The target was acylphosphatase, a small enzyme that hydrolyses acyl phosphates. Its binding site centred on a glycine-rich loop, flanked by a helix and exposed hydrophobic side chains.

Target sequence: METRKLIVSGIVQGVGFRWSTQALANKMNIPGTVKNNPDGTVTIYLQGESSDIDHFIEKLPSASGFAHIENIEQESVPSVEKMHDFHVLY

The binder was a nanobody (VHH), starting from this sequence: QVQLVESGGALVQPGGSLRLSCAASGRTFSIESVRWYRQAPGKEREWVAYILLPGGRTLYEDSVKGRFTISRDDARNTVYLQMNSLKPEDTAVYYCAAVDERDGEEYDYWGQGTQVTVSS

Here is the predicted structure of the unmutated complex.
């Protein structure tokens, strides 16, 4: 069990990416959050087993037909509270 | 519904310039980005440029960087593609596109396209 933070760059805002990310997370049963950043990137938090998170990241570029990911920065962060579902944040 | 209409396509000589317009009407308040694509005969449609309307962040496909500029006119609900230093390989039908993001669904809207021909 870990919490992983992703910073996603590219054509990722205004193209339905947050909703596609939520749909993928719900399909894979991975709790977390997604939020658009002011600089045009997207922050995703995922909580779960490392292998499930790795699989999610592998599928993410194909989850949206309109987004184009240029880079995903990732880091493991402290898990403060257990998450139960996946939310789009504002 | 969102309607997108491209205009400005023309025949130009290599090295020339052209400005395309993408005029939006309808539910434009739900549109946060506009993308330009092009499709040459016998080729797949390819992405050219992107503008994120909040903040004005832009991205370009590598072969057009430094030659093409995407911009917007909020008062007219119009996005422009300024094309400089045109080359024969830029010959294509150019389309603008936008996504209407709704809960649980995404609707991709496309214009009818405008023909750009770069010919010596």
């Amino acid at each position: 069990m870990e919490t992983r933070k992703l910073i996603v760059s590219g054509i990722v805002q205004g193209v339905g990416f947050r909703w596609s990310t939520q749909a993928l997370a719900n399909k894979m049963n991975i709790p977390g959050t997604v939020k658009n950043n002011p600089d045009g990137t997207v922050t995703i938090y995922l909580q779960g087993e490392s292998s499930d998170i790795d699989h999610f990241i592998e599928k993410l570029p194909s989850a949206s037909g309109f987004a184009h990911i240029e880079n995903i920065e990732q880091e493991s962060v402290p898990s403060v509270e257990k998450m139960h579902d996946f939310h789009v944040l504002y | 519904q969102v309607q997108l209409v491209e205009s400005g396509g023309a025949l130009v000589q290599p090295g020339g310039s052209l400005r395309l317009s993408c005029a939006a009407s309808g539910r434009t308040f739900s549109i946060e980005s506009v993308r330009w694509y092009r499709q040459a005969p016998g080729k797949e449609r390819e992405w050219v440029a992107y503008i994120l309307l909040p903040g004005g962040r832009t991205l370009y496909e590598d072969s057009v960087k430094g030659r093409f500029t995407i911009s917007r006119d909020d008062a007219r609900n119009t996005v422009y593609l300024q094309m400089n230093s045109l080359k024969p390989e830029d010959t294509a039908v150019y389309y603008c596109a936008a996504v209407d993001e709704r809960d649980g669904e995404e609707y991709d809207y496309w214009g009818q396209g405008t023909q750009v021909t770069v010919s010596s």

Residues were numbered sequentially along each chain, not by an antibody scheme. Every structure and outcome here came from a model's prediction of the interface, and none was measured.

In the starting complex, binder Ser33, Tyr50 and Glu101 hydrogen-bonded to the backbone of the target loop, from Gln13 to Gly16. Binder Trp47, Tyr50 and Leu59 gathered around target Ile11, while binder Val99 lay against target Val15 and Phe66. This design served as the first running best.

## Variant 1

Glu32Asp, Ser33Lys and Tyr50Phe were made together. Glu32 had grazed target Gly14 and Arg18, Ser33 had bonded to the Gly14 backbone, and Tyr50 had touched target Ile11 while bonding to the Gln13 backbone. The variant was predicted to bind far worse and was dropped. The model could not place it reliably. Losing two hydrogen-bonding hydroxyls was a plausible cause, though no mutation was isolated.

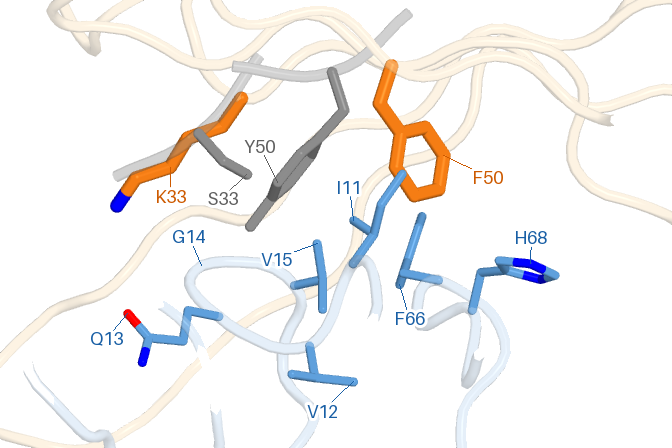
Tyr50Phe and Ser33Lys near target Ile11, Gln13 and Gly14, with old side chains gray, new ones orange and target residues blue. In every panel, a dashed line is a polar contact in that particular model; only those that persist from model to model count as bonds in the text.

## Variant 2

Leu52Ala shortened a CDR2 side chain that had rested against target Gln13. By the model, binding became far less likely, and no dependable arrangement of the complex emerged. Alanine was probably too small to cover the glutamine as leucine had, and the starting design was kept.

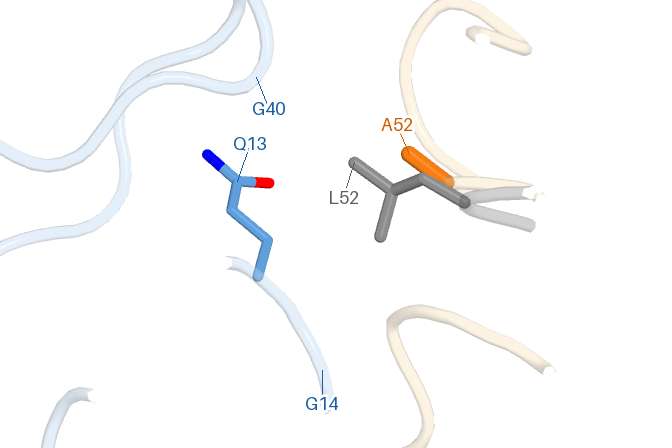
Leu52Ala beside target Gln13, Gly14 and Gly40.

## Variant 3

Gly55Asn added a side chain at a CDR2 position with no consistent target contact. Predicted binding was essentially unchanged, so the mutation was not kept. Asn55 formed a hydrogen bond to the backbone of target Pro38, but such a bond at the rim may have done little more than replace one to water.

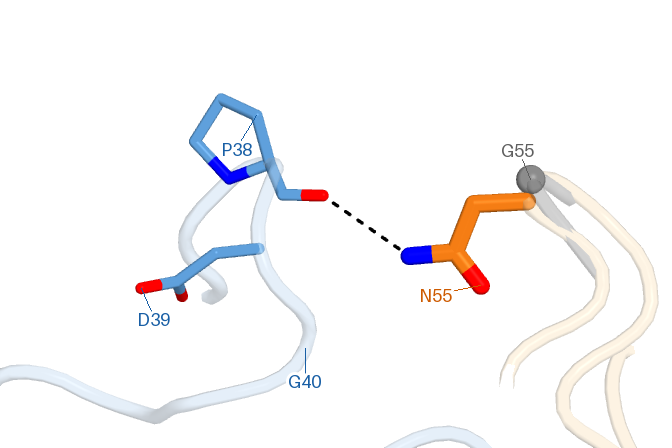
Gly55Asn with target Pro38, Asp39 and Gly40.

## Variant 4

This variant combined Arg35Glu, Tyr50Ala and Leu52Val. Arg35 had brushed target Val15 and Phe66, Tyr50 had engaged target Ile11 and Gln13, and Leu52 had also met Gln13. The model judged it less likely to bind than the running best, and it was set aside. Its contacts were uncertain. Either the reversed charge or the thinner cover over the target loop could have contributed.

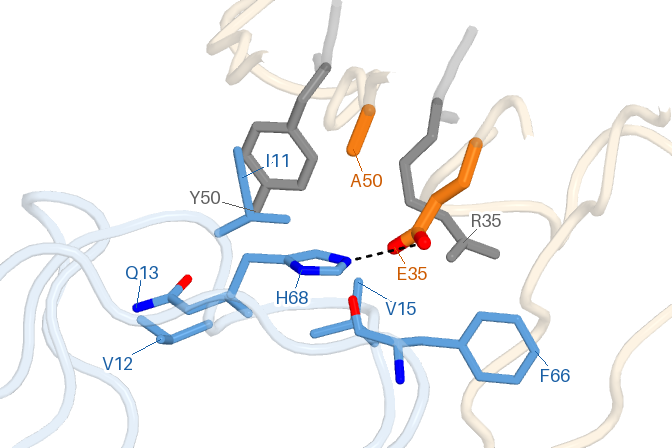
Arg35Glu and Tyr50Ala near target Ile11, Gln13, Val15 and Phe66.

## Variant 5

Ser33Glu and Leu52Ile changed the residues against target Gly14 and Gln13, while Asp103Ser changed one that had only skimmed target Trp19. Predicted binding was much worse, leaving the running best unchanged. No trustworthy complex was found. Glutamate may have been too long for serine's close approach to the backbone, although the other mutations could not be excluded.

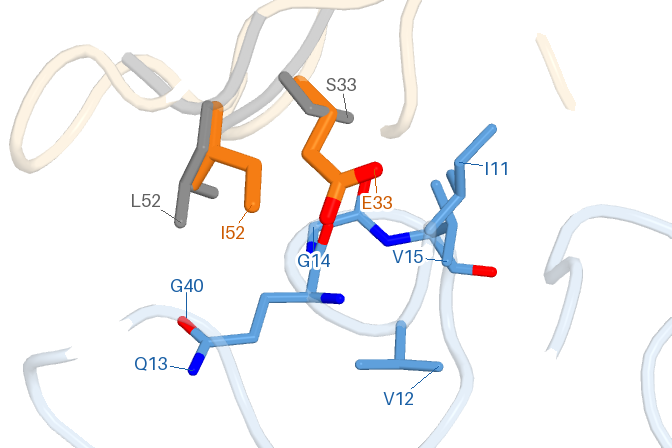
Ser33Glu and Leu52Ile, laid onto the earlier design's pose, near target Gln13 and Gly14.

## Variant 6

Arg57Leu, Gly104Arg and Asp108Glu came together. Arg57 had hydrogen-bonded to the backbone of target Asp39, Gly104 had lacked a regular partner, and Asp108 had leaned on target Phe66. The variant was predicted to bind better and became the running best, carrying all three mutations forward.

Leu57 only grazed target Asp39 and Gly40, Arg104 lay against target Trp19, and Glu108 kept the Phe66 contact. Arginine often stacks favorably on tryptophan, which may have outweighed the lost hydrogen bond, but the gain could be credited only to the set.

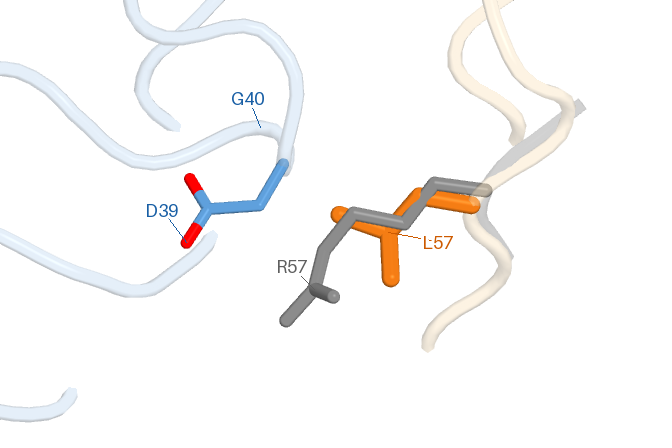
Arg57Leu beside target Asp39 and Gly40.

## Variant 7

Tyr50Leu replaced the ring that had covered target Ile11 and the hydroxyl that had bonded to the Gln13 backbone. This mutation alone made binding far less likely, by the model, and was discarded. The nanobody's position became uncertain. Hydrophobicity was apparently insufficient without tyrosine's reach and polar tip.

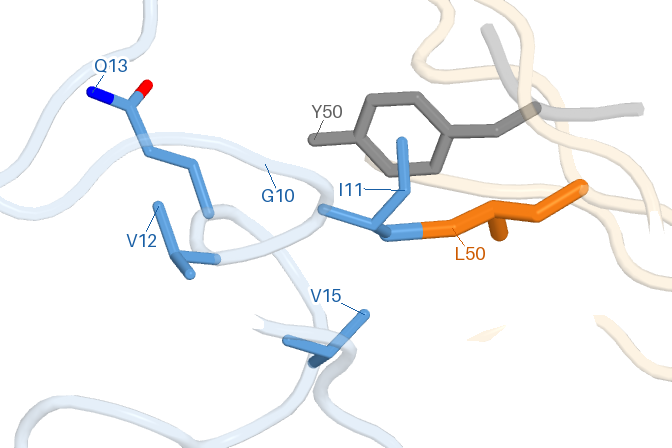
Tyr50Leu near target Ile11, Val12 and Gln13.

## Variant 8

Glu32His altered a CDR1 residue in light contact with target Gly14, Arg18 and Asn36. The prediction was for much worse binding, so Glu32 stayed. No reliable contacts could be read. A rigid ring may have fitted poorly beside the target loop, though such faint original contacts did not explain the size of the loss.

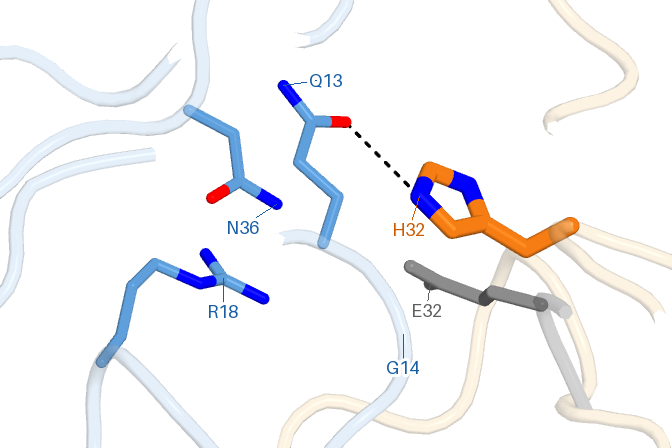
Glu32His with target Gly14, Arg18 and Asn36.

## Variant 9

Leu52Tyr enlarged the side chain on target Gln13, and Leu59Gly removed the one on target Gly10 and Ile11. The pair was predicted to bind far worse and was not retained. The model settled on no clear binding mode. Crowding at one position, a gap at the other, or both could have been responsible.

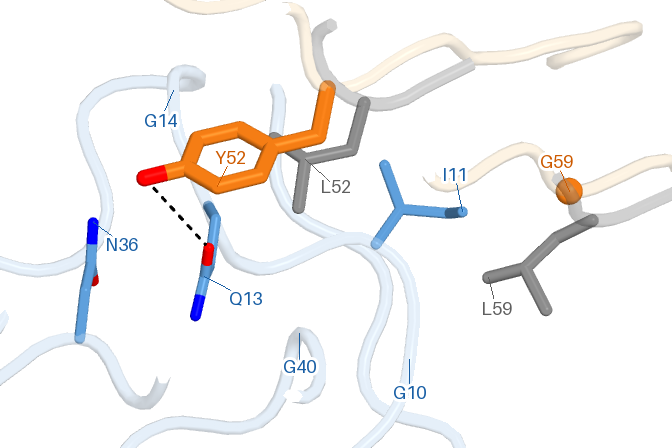
Leu52Tyr and Leu59Gly near target Gly10, Ile11 and Gln13.

## Variant 10

Tyr50Phe, Leu59Ile and Arg104Lys each introduced a close chemical relative. Tyr50 had contacted target Ile11 and Gln13, Leu59 target Gly10 and Ile11, and Arg104 target Trp19. In the model's view, this variant was much less likely to bind, and it was dropped. Its placement was unreliable. As in variant 1, the Tyr50 hydroxyl was missing, which suggested a role for its hydrogen bond without isolating it.

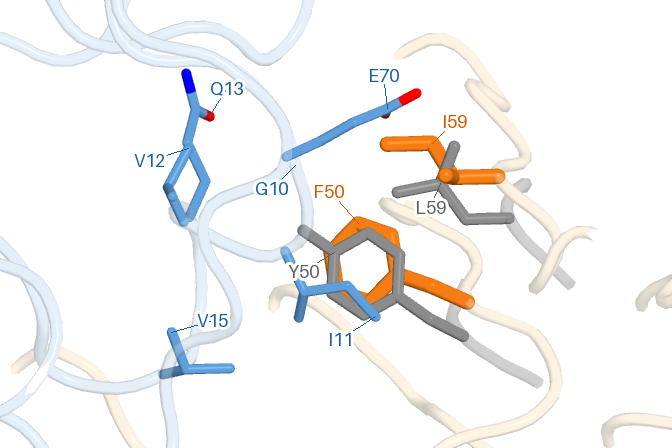
Tyr50Phe and Leu59Ile near target Gly10, Ile11, Gln13 and Glu70.

## Variant 11

Leu52His put a polar ring in place of the leucine against target Gln13. Predicted binding fell sharply, and the running best stood. The interface could not be defined with confidence. Since alanine had also fared badly alone, the position seemed to need something close to leucine's size and nonpolar shape.

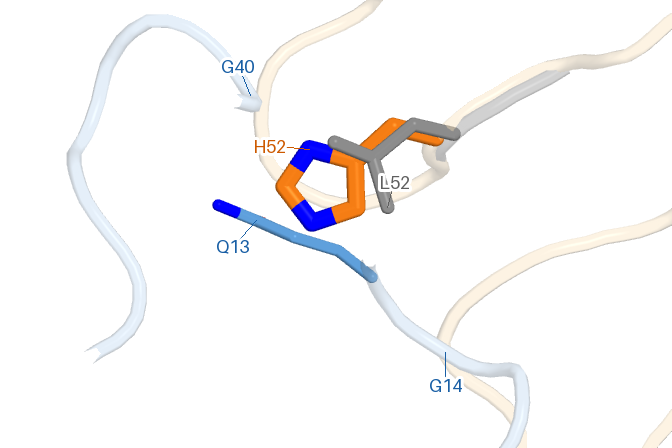
Leu52His beside target Gln13, Gly14 and Gly40.

## Variant 12

The mutations were Glu32Asn, Arg35Lys and Leu52Pro. In the running best, Glu32 had skimmed target Gly14, Arg18 and Asn36, Arg35 had pressed on target Val15, and Leu52 had covered target Gln13. Binding was computed to be far less likely, and the set was rejected. No convincing complex resulted. Proline was a reasonable suspect, because it removed the leucine and could also have distorted the CDR2 backbone.

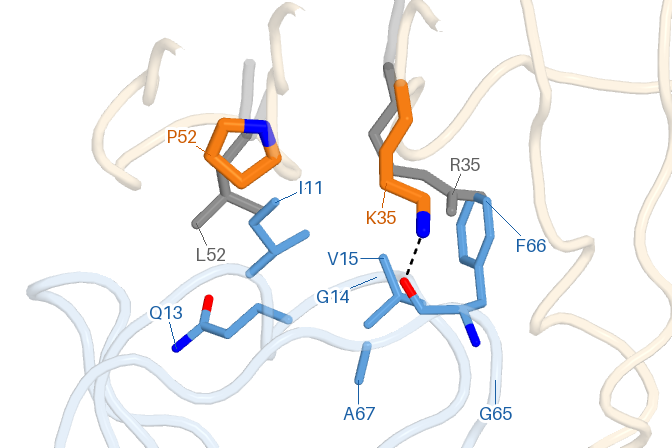
Arg35Lys and Leu52Pro near target Gln13, Val15 and Phe66.

## Variant 13

Tyr50His offered a smaller ring where tyrosine had spanned target Ile11 and the Gln13 backbone. The model predicted far worse binding, and tyrosine was kept. The new contacts were unresolved. Histidine can donate a hydrogen bond, but it probably could not reach as far as the tyrosine hydroxyl.

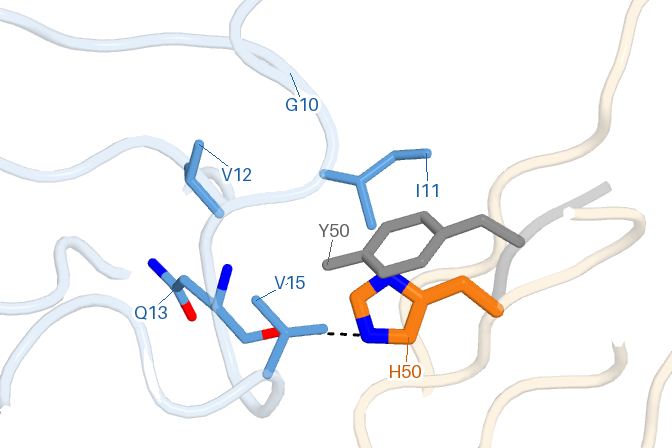
Tyr50His near target Ile11, Gln13 and Val15.

## Variant 14

Glu108Ile made the CDR3 residue against target Phe66 hydrophobic. The variant came out far less likely to bind, by the model, and went no further. It had no well-defined position on the target. Both aspartate and glutamate had been accommodated here, so losing the acidic group or adding a branch near the backbone may have unsettled CDR3.

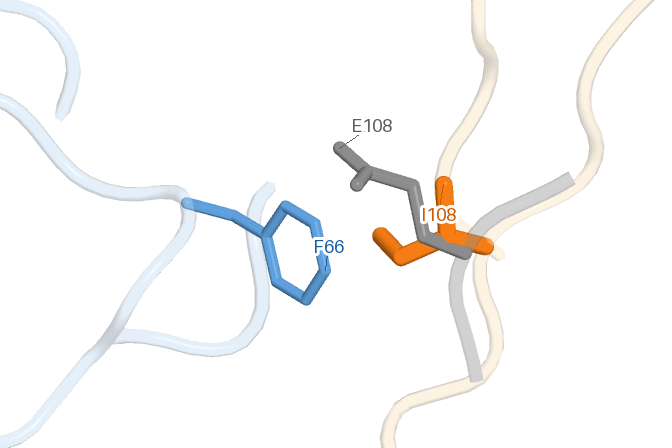
Glu108Ile beside target Phe66.

## Variant 15

Arg35Phe made the CDR1 residue against target Val15 aromatic. Predicted binding improved, and this variant became the running best.

Phe35 contacted target Ile11, Val15 and Phe66. The binder's framework also gained contacts, with Tyr37 and Trp110 meeting target Phe66 and Trp47 meeting target His68, although a backbone hydrogen bond between binder Glu101 and target Trp19 was lost. Replacing a charge with a nonpolar ring probably let the two hydrophobic surfaces close together.

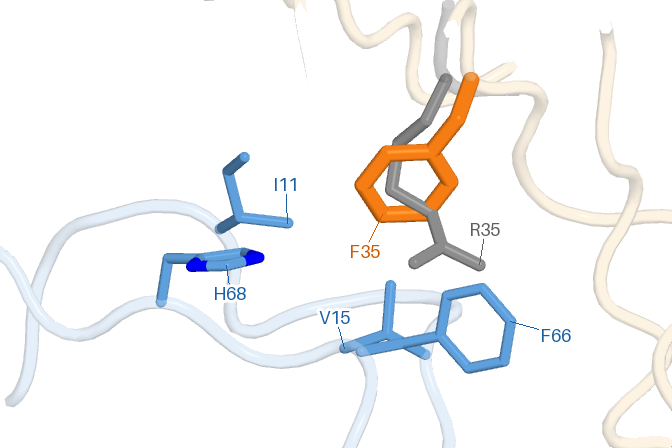
Arg35Phe with target Ile11, Val15, Phe66 and His68.

## Variant 16

Tyr50Thr was paired with Glu101Thr. Tyr50 had held target Ile11 and Gln13, while Glu101 had bonded to the backbone of target Val15 and Gly16 and formed a salt bridge with target Arg18. Far worse binding was predicted, and neither mutation was kept. The complex was poorly defined. Threonine was probably too short for either role, and it lacked a charge to pair with the arginine.

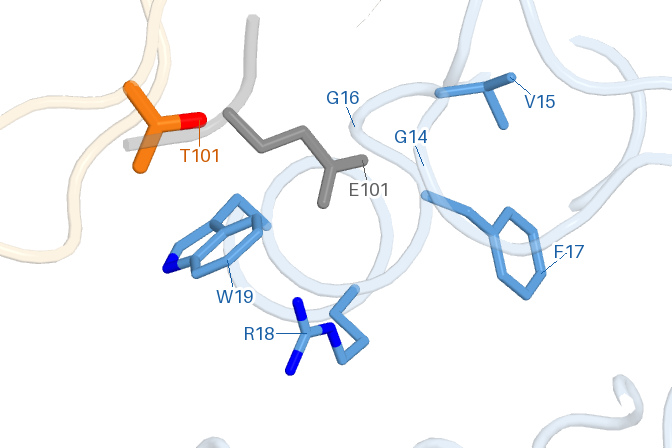
Glu101Thr near target Gly14, Val15, Gly16 and Arg18.

## Variant 17

Ser33His, Glu101Arg and Glu108Ser were introduced at once. Ser33 had bonded to target Gly14, Glu101 had engaged the target loop and Arg18, and Glu108 had touched target Phe66. The model rated binding much less likely, so the running best remained. No dependable contacts emerged. Arginine plausibly opposed both target Arg18 and the loop's backbone amides, but the three effects could not be separated.

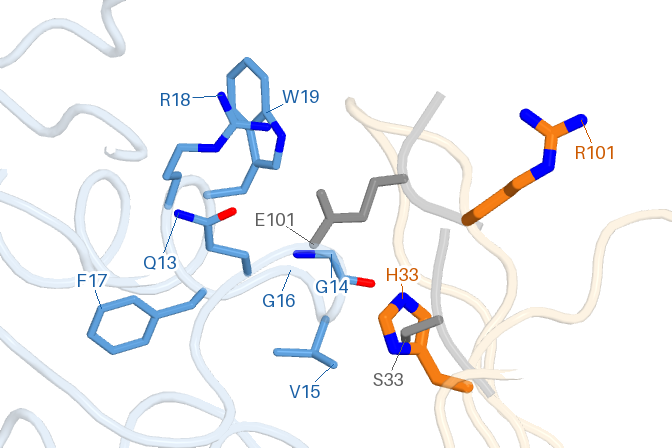
Glu101Arg and Ser33His near target Gly14, Gly16 and Arg18.

## Variant 18

Glu32Asn and Glu106Val replaced two acidic residues, the first just reaching target Gly14 and the second by now resting on target Phe66. This variant was more likely to bind, by the model, and both mutations entered the running best.

Asn32 sat more firmly against target Gly14, Val106 only brushed target Gly16 and Trp19, and binder Glu101 regained its backbone hydrogen bond to Trp19. The shorter side chains may have let CDR1 and CDR3 settle around the target loop, though their separate contributions were unknown.

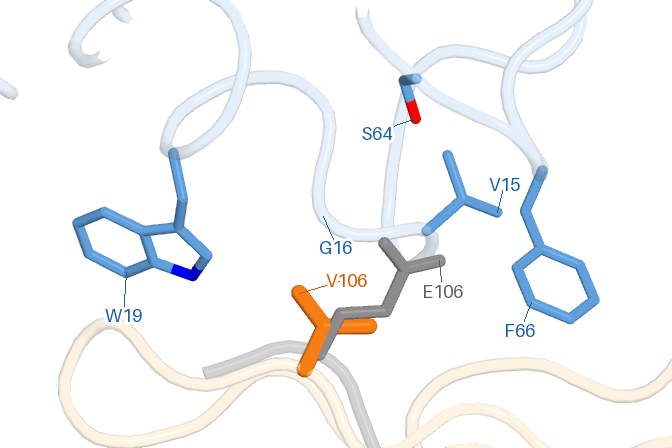
Glu106Val near target Gly16, Trp19 and Phe66.

## Variant 19

Asn32Asp gave the residue against target Gly14 a negative charge with little change in size. It was predicted to bind better and became the running best. Asp32 kept the Gly14 contact, and binder Glu105 gained a backbone hydrogen bond to target Trp19. A short acid may have suited the positive charge of nearby target Arg18, but no new salt bridge appeared to confirm this.

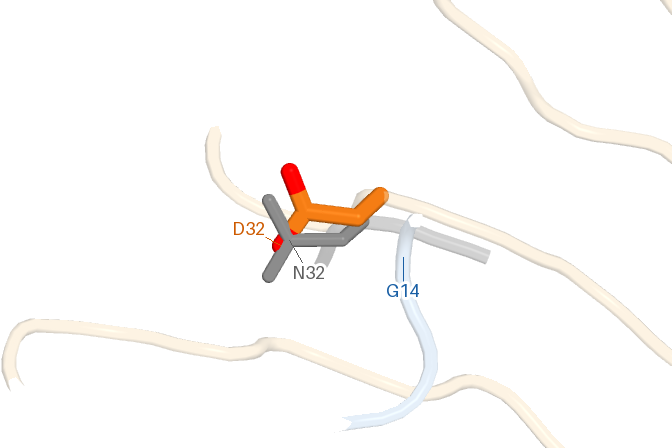
Asn32Asp beside target Gly14.

## The final design

Variant 19 was the best overall, with this sequence: QVQLVESGGALVQPGGSLRLSCAASGRTFSIDSVFWYRQAPGKEREWVAYILLPGGLTLYEDSVKGRFTISRDDARNTVYLQMNSLKPEDTAVYYCAAVDERDREVYEYWGQGTQVTVSS

It carried Glu32Asp, Arg35Phe, Arg57Leu, Gly104Arg, Glu106Val and Asp108Glu relative to the start. It was predicted to bind far better than the starting design, and the model was confident of its interface. Binder Arg104, earlier against target Trp19, now hydrogen-bonded to target Gln22.

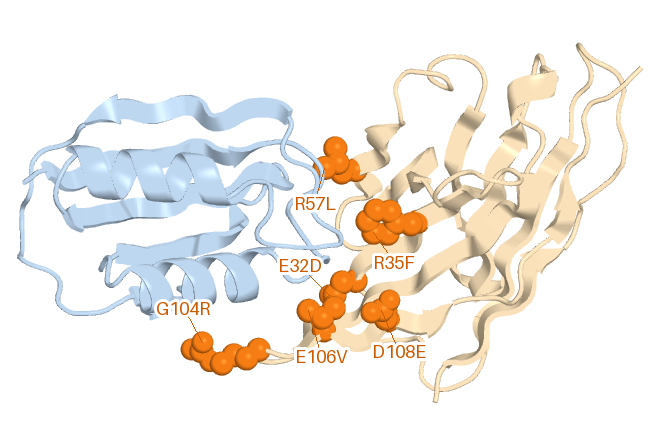
The final complex, with the target pale blue, the binder pale orange and side chains that differ from the start as orange spheres.

## What the predictions favored

The predictions favored a close fit to the target loop. Binder Ser33 and Tyr50 supplied hydrogen bonds to its backbone, and Glu101 bonded to it while pairing with target Arg18. Binder Leu52 covered target Gln13, and binder Leu59 covered target Gly10 and Ile11. Single mutations supported keeping Tyr50 and Leu52, whereas Ser33, Leu59 and Glu101 were changed only in combinations.

The target's hydrophobic patch of Ile11, Val15 and Phe66 favored a nonpolar ring at binder position 35, supported by binder Tyr37, Trp47, Val99 and Trp110. Binder position 32 did best with a short, acidic aspartate, and position 108 preferred glutamate to isoleucine despite its aromatic neighbor.

In the binder, the predictions argued against replacing Tyr50 or Leu52, and against histidine at 32 or isoleucine at 108. With less certainty, they also disfavored a large side chain at 33 and the loss of Leu59 or the Glu101 carboxylate.